Substitutions in a nanobody designed against a Campylobacteraceae cation transporter

The target is a cation transporter from Campylobacteraceae, possibly a single domain of it.

Target sequence: MEITTKDVLRVISYCSLIHHINGRLRVRVSPSIKKELNGFSKAEIESYGHEIKSAIENFSGIKNVKVNKKVASVTIEYDSEILPKSFWDDLLNGKNADEAVVKFNQLIKESA

Starting nanobody, numbered sequentially along the chain: EVQLVESGGGLVQAGGSLRLSCVASGITDGLFIMAWYRQPPGNERDWVATIQVAGTNYADSVKGRFTVSRDNAKNTLYLQMNSLEPEDTATYYCWDALNQIWGQGTLVTVSS

Modelled complex:
Amino acid sequence: MEITTKDVLRVISYCSLIHHINGRLRVRVSPSIKKELNGFSKAEIESYGHEIKSAIENFSGIKNVKVNKKVASVTIEYDSEILPKSFWDDLLNGKNADEAVVKFNQLIKESA
Amino acid sequence: EVQLVESGGGLVQAGGSLRLSCVASGITDGLFIMAWYRQPPGNERDWVATIQVAGTNYADSVKGRFTVSRDNAKNTLYLQMNSLEPEDTATYYCWDALNQIWGQGTLVTVSS
């Protein structure tokens, strides 16, 4: 399965902040994401999830990505000098999201 | 090709209401993260509101007065603007994150 910029942004649209301190971000993934997964087998869903996690892990400035499937949460540890807290806040809350999406696309380019 | 077309702008007295629409055409990937921005005359474009699958967020200056919503069946984003003030005078723009496109804008003028 090939992961695009749009695929990651689509997943982000289902995410809401649980907790965010400088360098450490925790989000909840809305159960409504199941609508995107309709028609996929269990194996395909697991592969897609792994590919999304791996894509994020390869971004410059990401230190660790931890998925907790039981509570549908993701914890990201990051270098705030490379990816400032405001980048994440803007991307997830939508403030200055146009600038955040530009930076996000640059990160994907660099990780390819 | 994806296009966004705003409508519903016009002249309104302070205290009045307007509903802006943004119709998206040429969509192949769905709409997931969308926003309203505005540009007051002679000023920079400011963020107004964002709608994601997981929720909505507003600029402090419009919170409680403006409501963003969407109708996915019509590929249409709305901005309900109540209790309008002269400071709300601006060209209002619709933005889509996945395709990174802007509409052409619709002018809102609020007279005292």

All structures and binding outcomes here are computed predictions, not measurements.

Round 1. Changing the nanobody's Asp29 to Tyr and Phe32 to Arg, both in CDR1, makes predicted binding much weaker than for the starting design. Asp29 forms a salt bridge with target Lys6 and a backbone hydrogen bond to target Arg10, while Phe32 rests against the target's Arg10, Tyr14 and Glu36. The variant has no reliable placement on the target. Removing an acid and adding a base beside a positive patch is a plausible cause, though the substitutions cannot be separated.

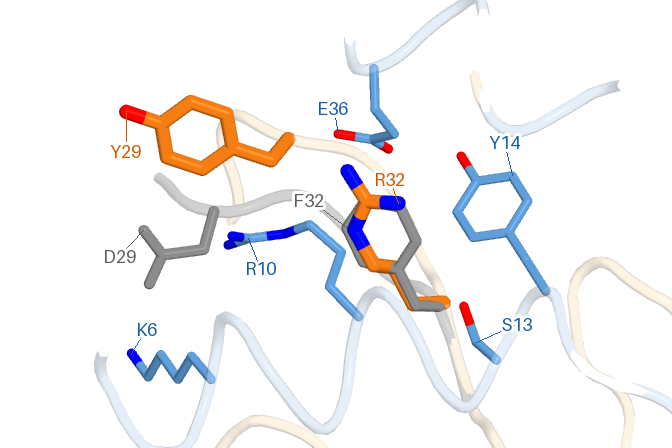
Phe32 to Arg and Asp29 to Tyr, overlaid on the earlier pose near target Lys6 and Arg10, with old side chains gray, new ones orange and target residues blue. These views use one predicted model apiece and draw its polar contacts as dashes; the text counts only contacts that most of the models share.

Round 2. With Phe32 to Pro and, in CDR3, Gln100 to Asp, predicted binding is weaker. Proline only grazes the target's Arg10 and Ser13. Gln100 touches target Val101 and hydrogen bonds to target Asn105, but the shorter aspartate holds no lasting contact. The nanobody's Tyr37 and Trp47 also lose hydrogen bonds, which new contacts from its Ile33 and Gln52 apparently do not offset.

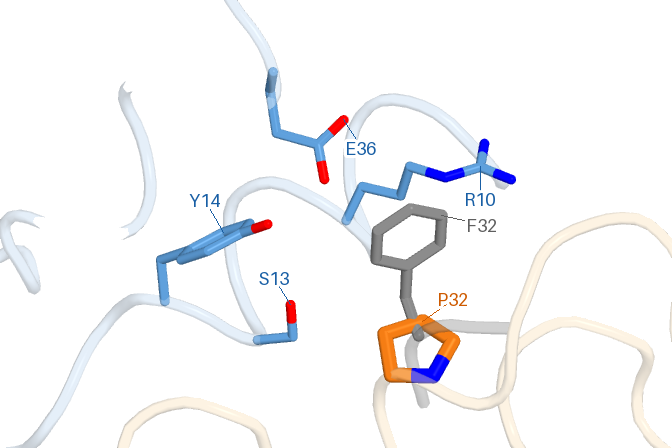
Phe32 to Pro beside target Arg10, Ser13, Tyr14 and Glu36.

Round 3. Ala54 to Thr, in CDR2, is computed to be unfavorable. Alanine lies against target Tyr14 and makes a backbone-to-backbone hydrogen bond with target Ser13. Threonine touches the target's Tyr14, Cys15 and Ser16 but gives up that bond, and the nanobody's Gln52 and Asn57 lose some packing. The branched side chain probably nudges the loop out of position.

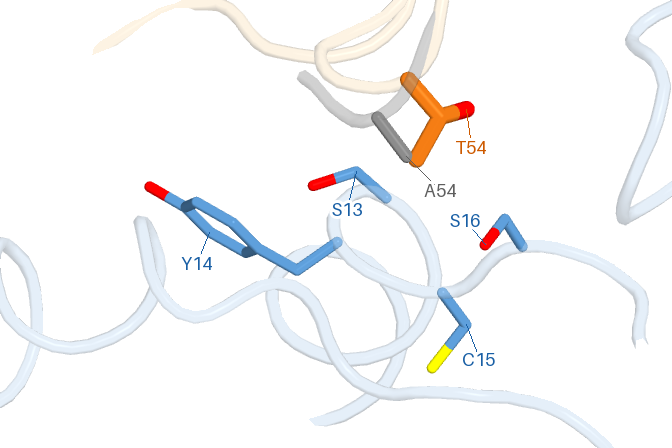
Ala54 to Thr beside target Ser13, Tyr14, Cys15 and Ser16.

Round 4. A variant with Ala54 to Asp and, in CDR3, Leu98 to Ile is less likely to bind, by the model. Aspartate hydrogen bonds to the target's Ser30 and Ser32 in place of alanine's contacts with Ser13 and Tyr14. Isoleucine keeps leucine's packing on target Lys6 and Leu9 and adds Arg10. The lost backbone bond is again a suspect, although neither substitution is tested alone.

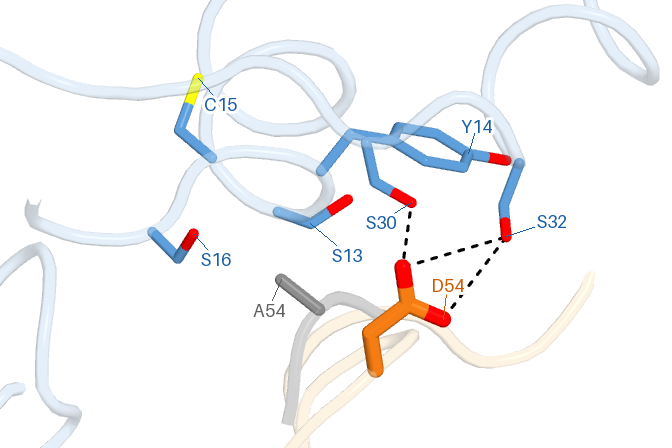
Ala54 to Asp with target Ser13, Tyr14, Ser30 and Ser32.

Round 5. Predicted binding is far weaker after Phe32 to Tyr and, in CDR2, Asn57 to Asp. Asn57 sits against target Asn93 and hydrogen bonds to its backbone, and aspartate has no side-chain amide to donate such a bond. Tyrosine adds a hydroxyl to the ring that lies by target Arg10, Tyr14 and Glu36. Both changes look conservative, but the model finds no convincing complex, so contacts cannot tell us which matters.

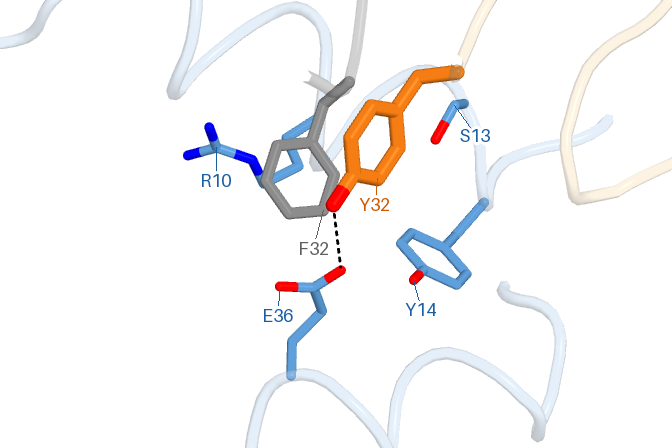
Phe32 to Tyr near target Arg10, Tyr14 and Glu36.

Round 6. Asp29 to Gly together with Asn57 to Lys is computed to be strongly unfavorable, and leaves no dependable binding arrangement. Glycine cannot form the salt bridge to target Lys6, and lysine puts a long, charged chain where asparagine meets target Asn93. Either could be responsible.

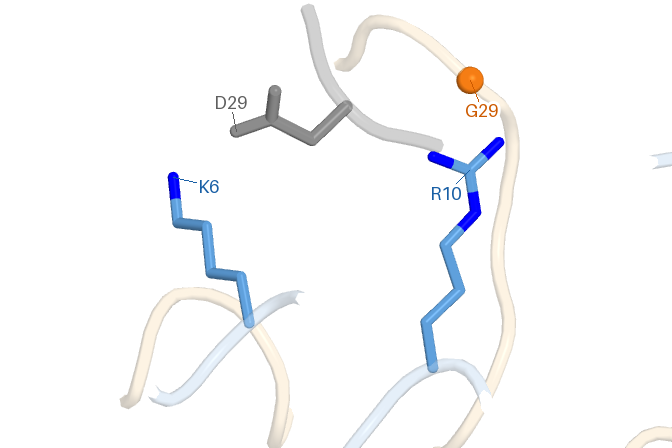
Asp29 to Gly near target Lys6 and Arg10.

Round 7. Asp29 to Trp alone makes the nanobody far less likely to bind, by the model, which can no longer place it with confidence. A bulky neutral ring replaces the carboxylate that pairs with target Lys6. Position 29 can therefore upset the predicted complex by itself, presumably through lost charge, added bulk or both.

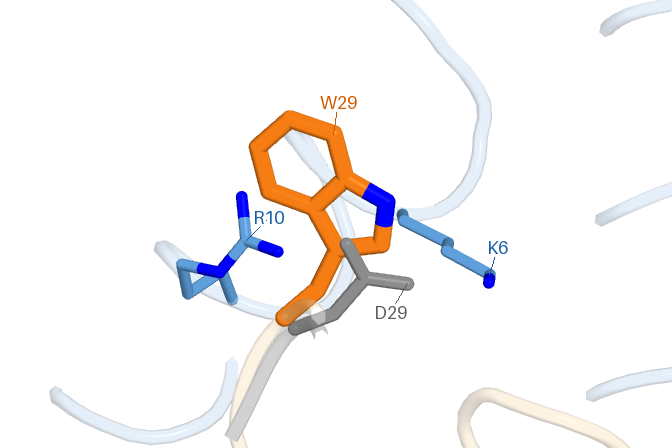
Asp29 to Trp, overlaid on the earlier pose near target Lys6 and Arg10.

Round 8. For Ala54 to Phe, predicted binding is much weaker. No trustworthy complex emerges, so there are no new contacts to read. Alanine sits close enough to share a backbone hydrogen bond with target Ser13, and a phenyl ring probably cannot fit at that distance.

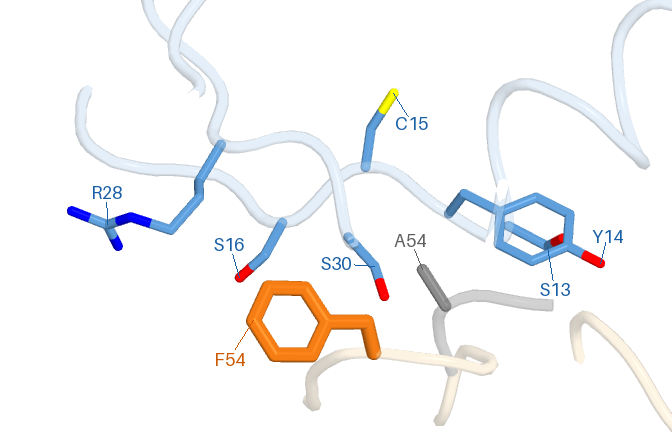
Ala54 to Phe among target Ser13, Tyr14, Cys15, Ser16, Arg28 and Ser30.

Round 9. The CDR2 pair Val53 to Ile and Ala54 to Gly is computed to be highly unfavorable. Both positions keep their backbone bonds to target Ser13, and isoleucine packs much as valine does. Glycine gains a backbone bond to target Ser16 but loses alanine's contact with Tyr14. The nanobody also shifts: its Ile33 and Trp47 find new contacts, while its Phe32 leaves target Tyr14 and Glu36 and its Tyr37 loses a hydrogen bond to target Asp98. Backbone pairing alone seems insufficient to hold the loop in place.

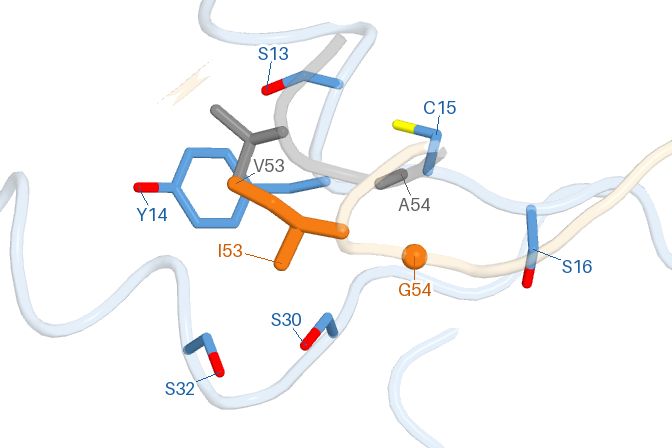
Val53 to Ile and Ala54 to Gly beside target Ser13, Tyr14 and Ser16.

Round 10. Leu98 to Gln leaves predicted binding weaker. Leucine lies against the target's Lys6 and Leu9, whereas glutamine merely brushes Lys6. A leucine and the carbon chain of a lysine offer a greasy surface, which likely suits a polar amide poorly.

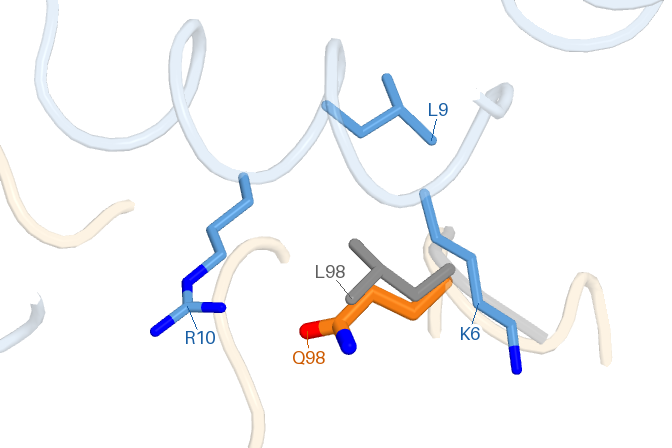
Leu98 to Gln beside target Lys6, Leu9 and Arg10.

Round 11. With Asp29 to Ser and Phe32 to Met, the design is less likely to bind, by the model. Serine loses the salt bridge to target Lys6 and hardly reaches Arg10. Methionine only skims the target's Arg10, Ser13 and Tyr14. CDR1 appears to loosen at both positions, so the loss cannot be assigned to one.

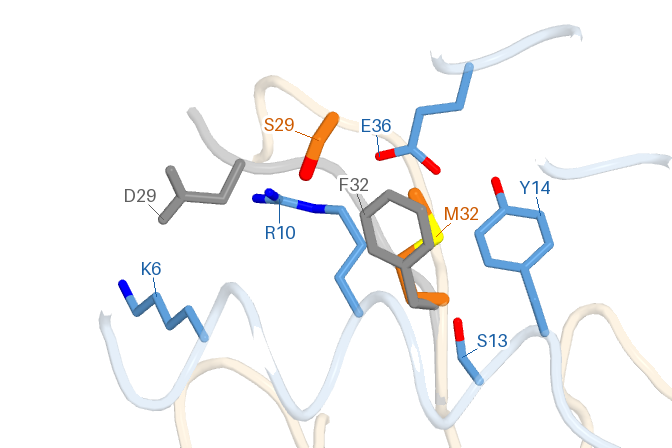
Phe32 to Met and Asp29 to Ser near target Lys6, Arg10 and Tyr14.

Round 12. Asp29 to Glu with Asn57 to Phe gives stronger predicted binding, and this variant replaces the starting design as the running best. Glutamate keeps the salt bridge to target Lys6, though not the backbone bond to Arg10. Phenylalanine stays against target Asn93 without asparagine's hydrogen bond. Those lost bonds are evidently dispensable in this combination. The longer acid or the broader ring may fit better, but the contacts do not explain the gain.

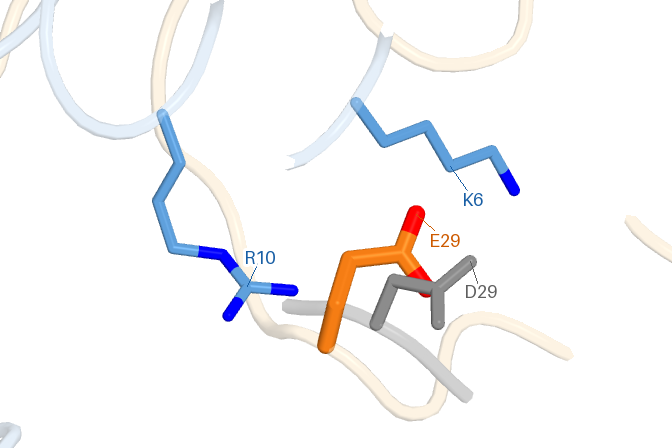
Asp29 to Glu beside target Lys6 and Arg10.

Round 13. Added to that running best, Gln52 to Phe in CDR2 is computed to be favorable and is carried forward. Glutamine touches target Ser13 and hydrogen bonds to the backbone of target Leu92. The ring gives up that bond and nestles against the target's Ile12, Ser13 and Leu92. As the only substitution it earns the credit, probably because covering these hydrophobic side chains is worth more than the polar contact.

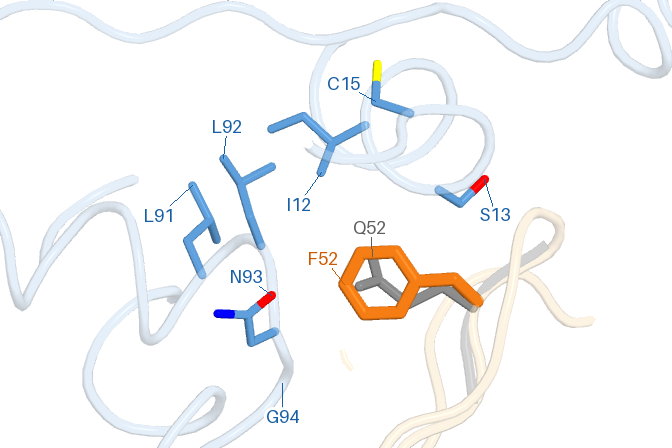
Gln52 to Phe among target Ile12, Ser13, Leu92 and Gly94.

Round 14. Phe32 to Glu and Ile33 to Phe, in CDR1, make the nanobody more likely to bind, by the model, and both join the running best. Glu32 still lies along target Arg10, but now forms a salt bridge with it and hydrogen bonds to target Tyr14, despite the like charge of target Glu36 nearby. Phe33 keeps isoleucine's contacts with target Leu9 and Ser13 and extends to Ala97. Elsewhere, the nanobody's Leu98 reaches target Arg10 and its Asn99 releases target Lys6. Charge pairing and fuller packing may each contribute.

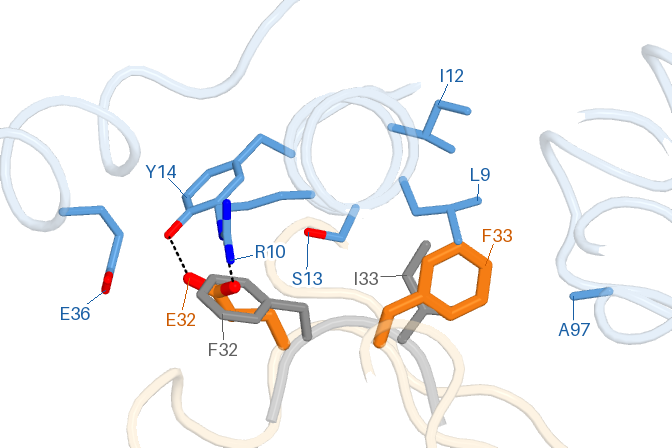
Phe32 to Glu and Ile33 to Phe with target Leu9, Arg10, Ser13, Tyr14, Glu36 and Ala97.

Round 15. Val53 to Glu with Ala54 to Gly makes predicted binding far weaker than for the running best. The backbone bonds to target Ser13 survive, and glutamate stays on target Tyr14 while adding a hydrogen bond to target Ser32. However, glycine again loses Tyr14, and the nanobody's Phe52 comes away from target Ile12 and Gly94. As in round 9, the missing methyl group or a more flexible loop may be responsible, but position 53 changes both times.

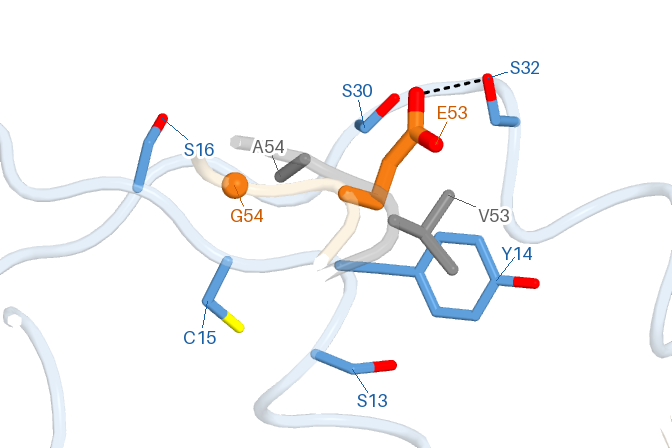
Val53 to Glu and Ala54 to Gly near target Ser13, Tyr14 and Ser32.

Round 16. Combining Val53 to Gln with Leu98 to Phe is computed to be very unfavorable. Glutamine preserves valine's backbone bond to target Ser13 and its contact with Tyr14. Phenylalanine touches target Leu9 and Arg10 but leaves Lys6, and the nanobody's Glu32 loses its hydrogen bond to target Tyr14. These modest changes do not fully account for so large a drop.

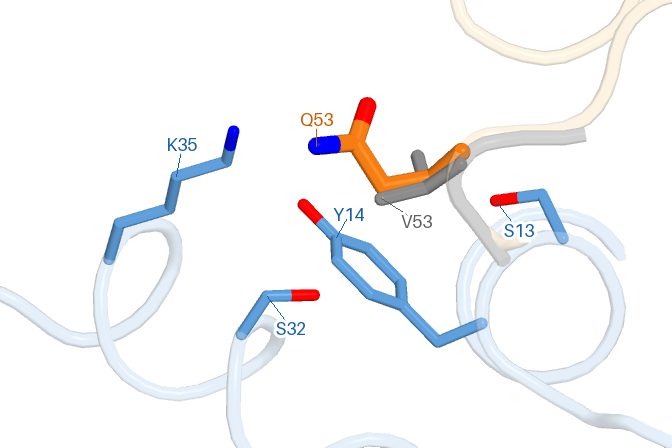
Val53 to Gln near target Ser13, Tyr14, Ser32 and Lys35.

Round 17. After Phe52 to Thr and Phe57 to Val, predicted binding is much weaker. In the running best, Phe52 covers the target's Ile12, Ser13 and Gly94, and Phe57 covers its Leu92 and Asn93. Threonine retains only Ser13 and valine only Asn93. The nanobody's Phe33 and Ala54 also lose packing, though its Asn99 regains target Lys6. The smaller side chains seem unable to span this hydrophobic surface.

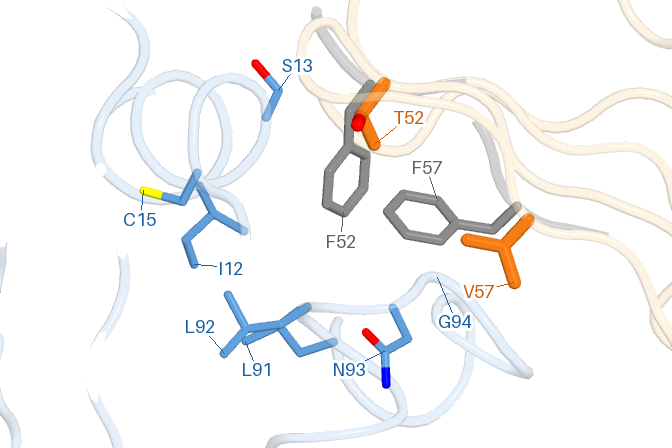
Phe52 to Thr and Phe57 to Val near target Ile12, Ser13, Leu92, Asn93 and Gly94.

The best design overall is the one from round 14, carrying Asp29 to Glu, Phe32 to Glu, Ile33 to Phe, Gln52 to Phe and Asn57 to Phe. Its interface is modelled with confidence, and its predicted binding is much stronger than that of the starting nanobody.

Final sequence: EVQLVESGGGLVQAGGSLRLSCVASGITEGLEFMAWYRQPPGNERDWVATIFVAGTFYADSVKGRFTVSRDNAKNTLYLQMNSLEPEDTATYYCWDALNQIWGQGTLVTVSS

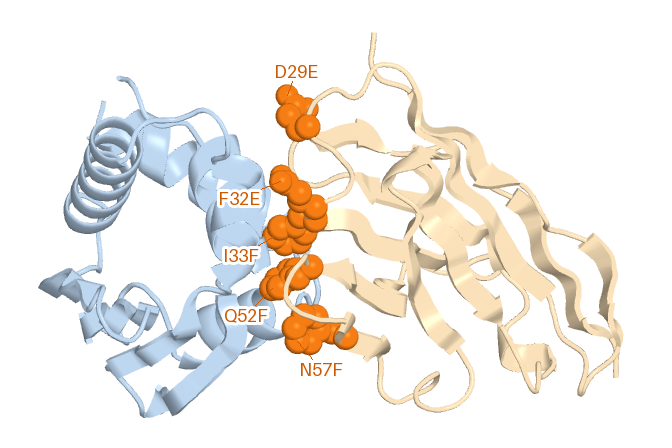
The whole final complex, with the target pale blue, the nanobody pale orange and side chains that differ from the start as orange spheres.

Against this target, the predictions favor acids at nanobody positions 29 and 32, facing target Lys6 and Arg10. They favor aromatic rings at 33, 52 and 57, covering the surface around target Leu9, Ile12, Leu92 and Ala97, although only Phe52 has its benefit isolated. They also favor keeping the nanobody's Val53 and Ala54, whose backbones pair with target Ser13 and whose compact side chains meet Tyr14, and its Leu98 against target Lys6, Leu9 and Arg10.

The nanobody's Tyr37, Trp47, Thr50, Trp95 and Trp102 supply rings and hydrogen bonds to the target stretch from Gly94 to Val101, but are never varied. Its Gln100 reaches target Asn105.

The predictions argue against losing the acid at nanobody position 29, enlarging Ala54, putting a polar amide at 98, or shrinking the rings at 52 and 57 together. Glycine at 54 is also suspect, though it is only tried alongside changes at 53.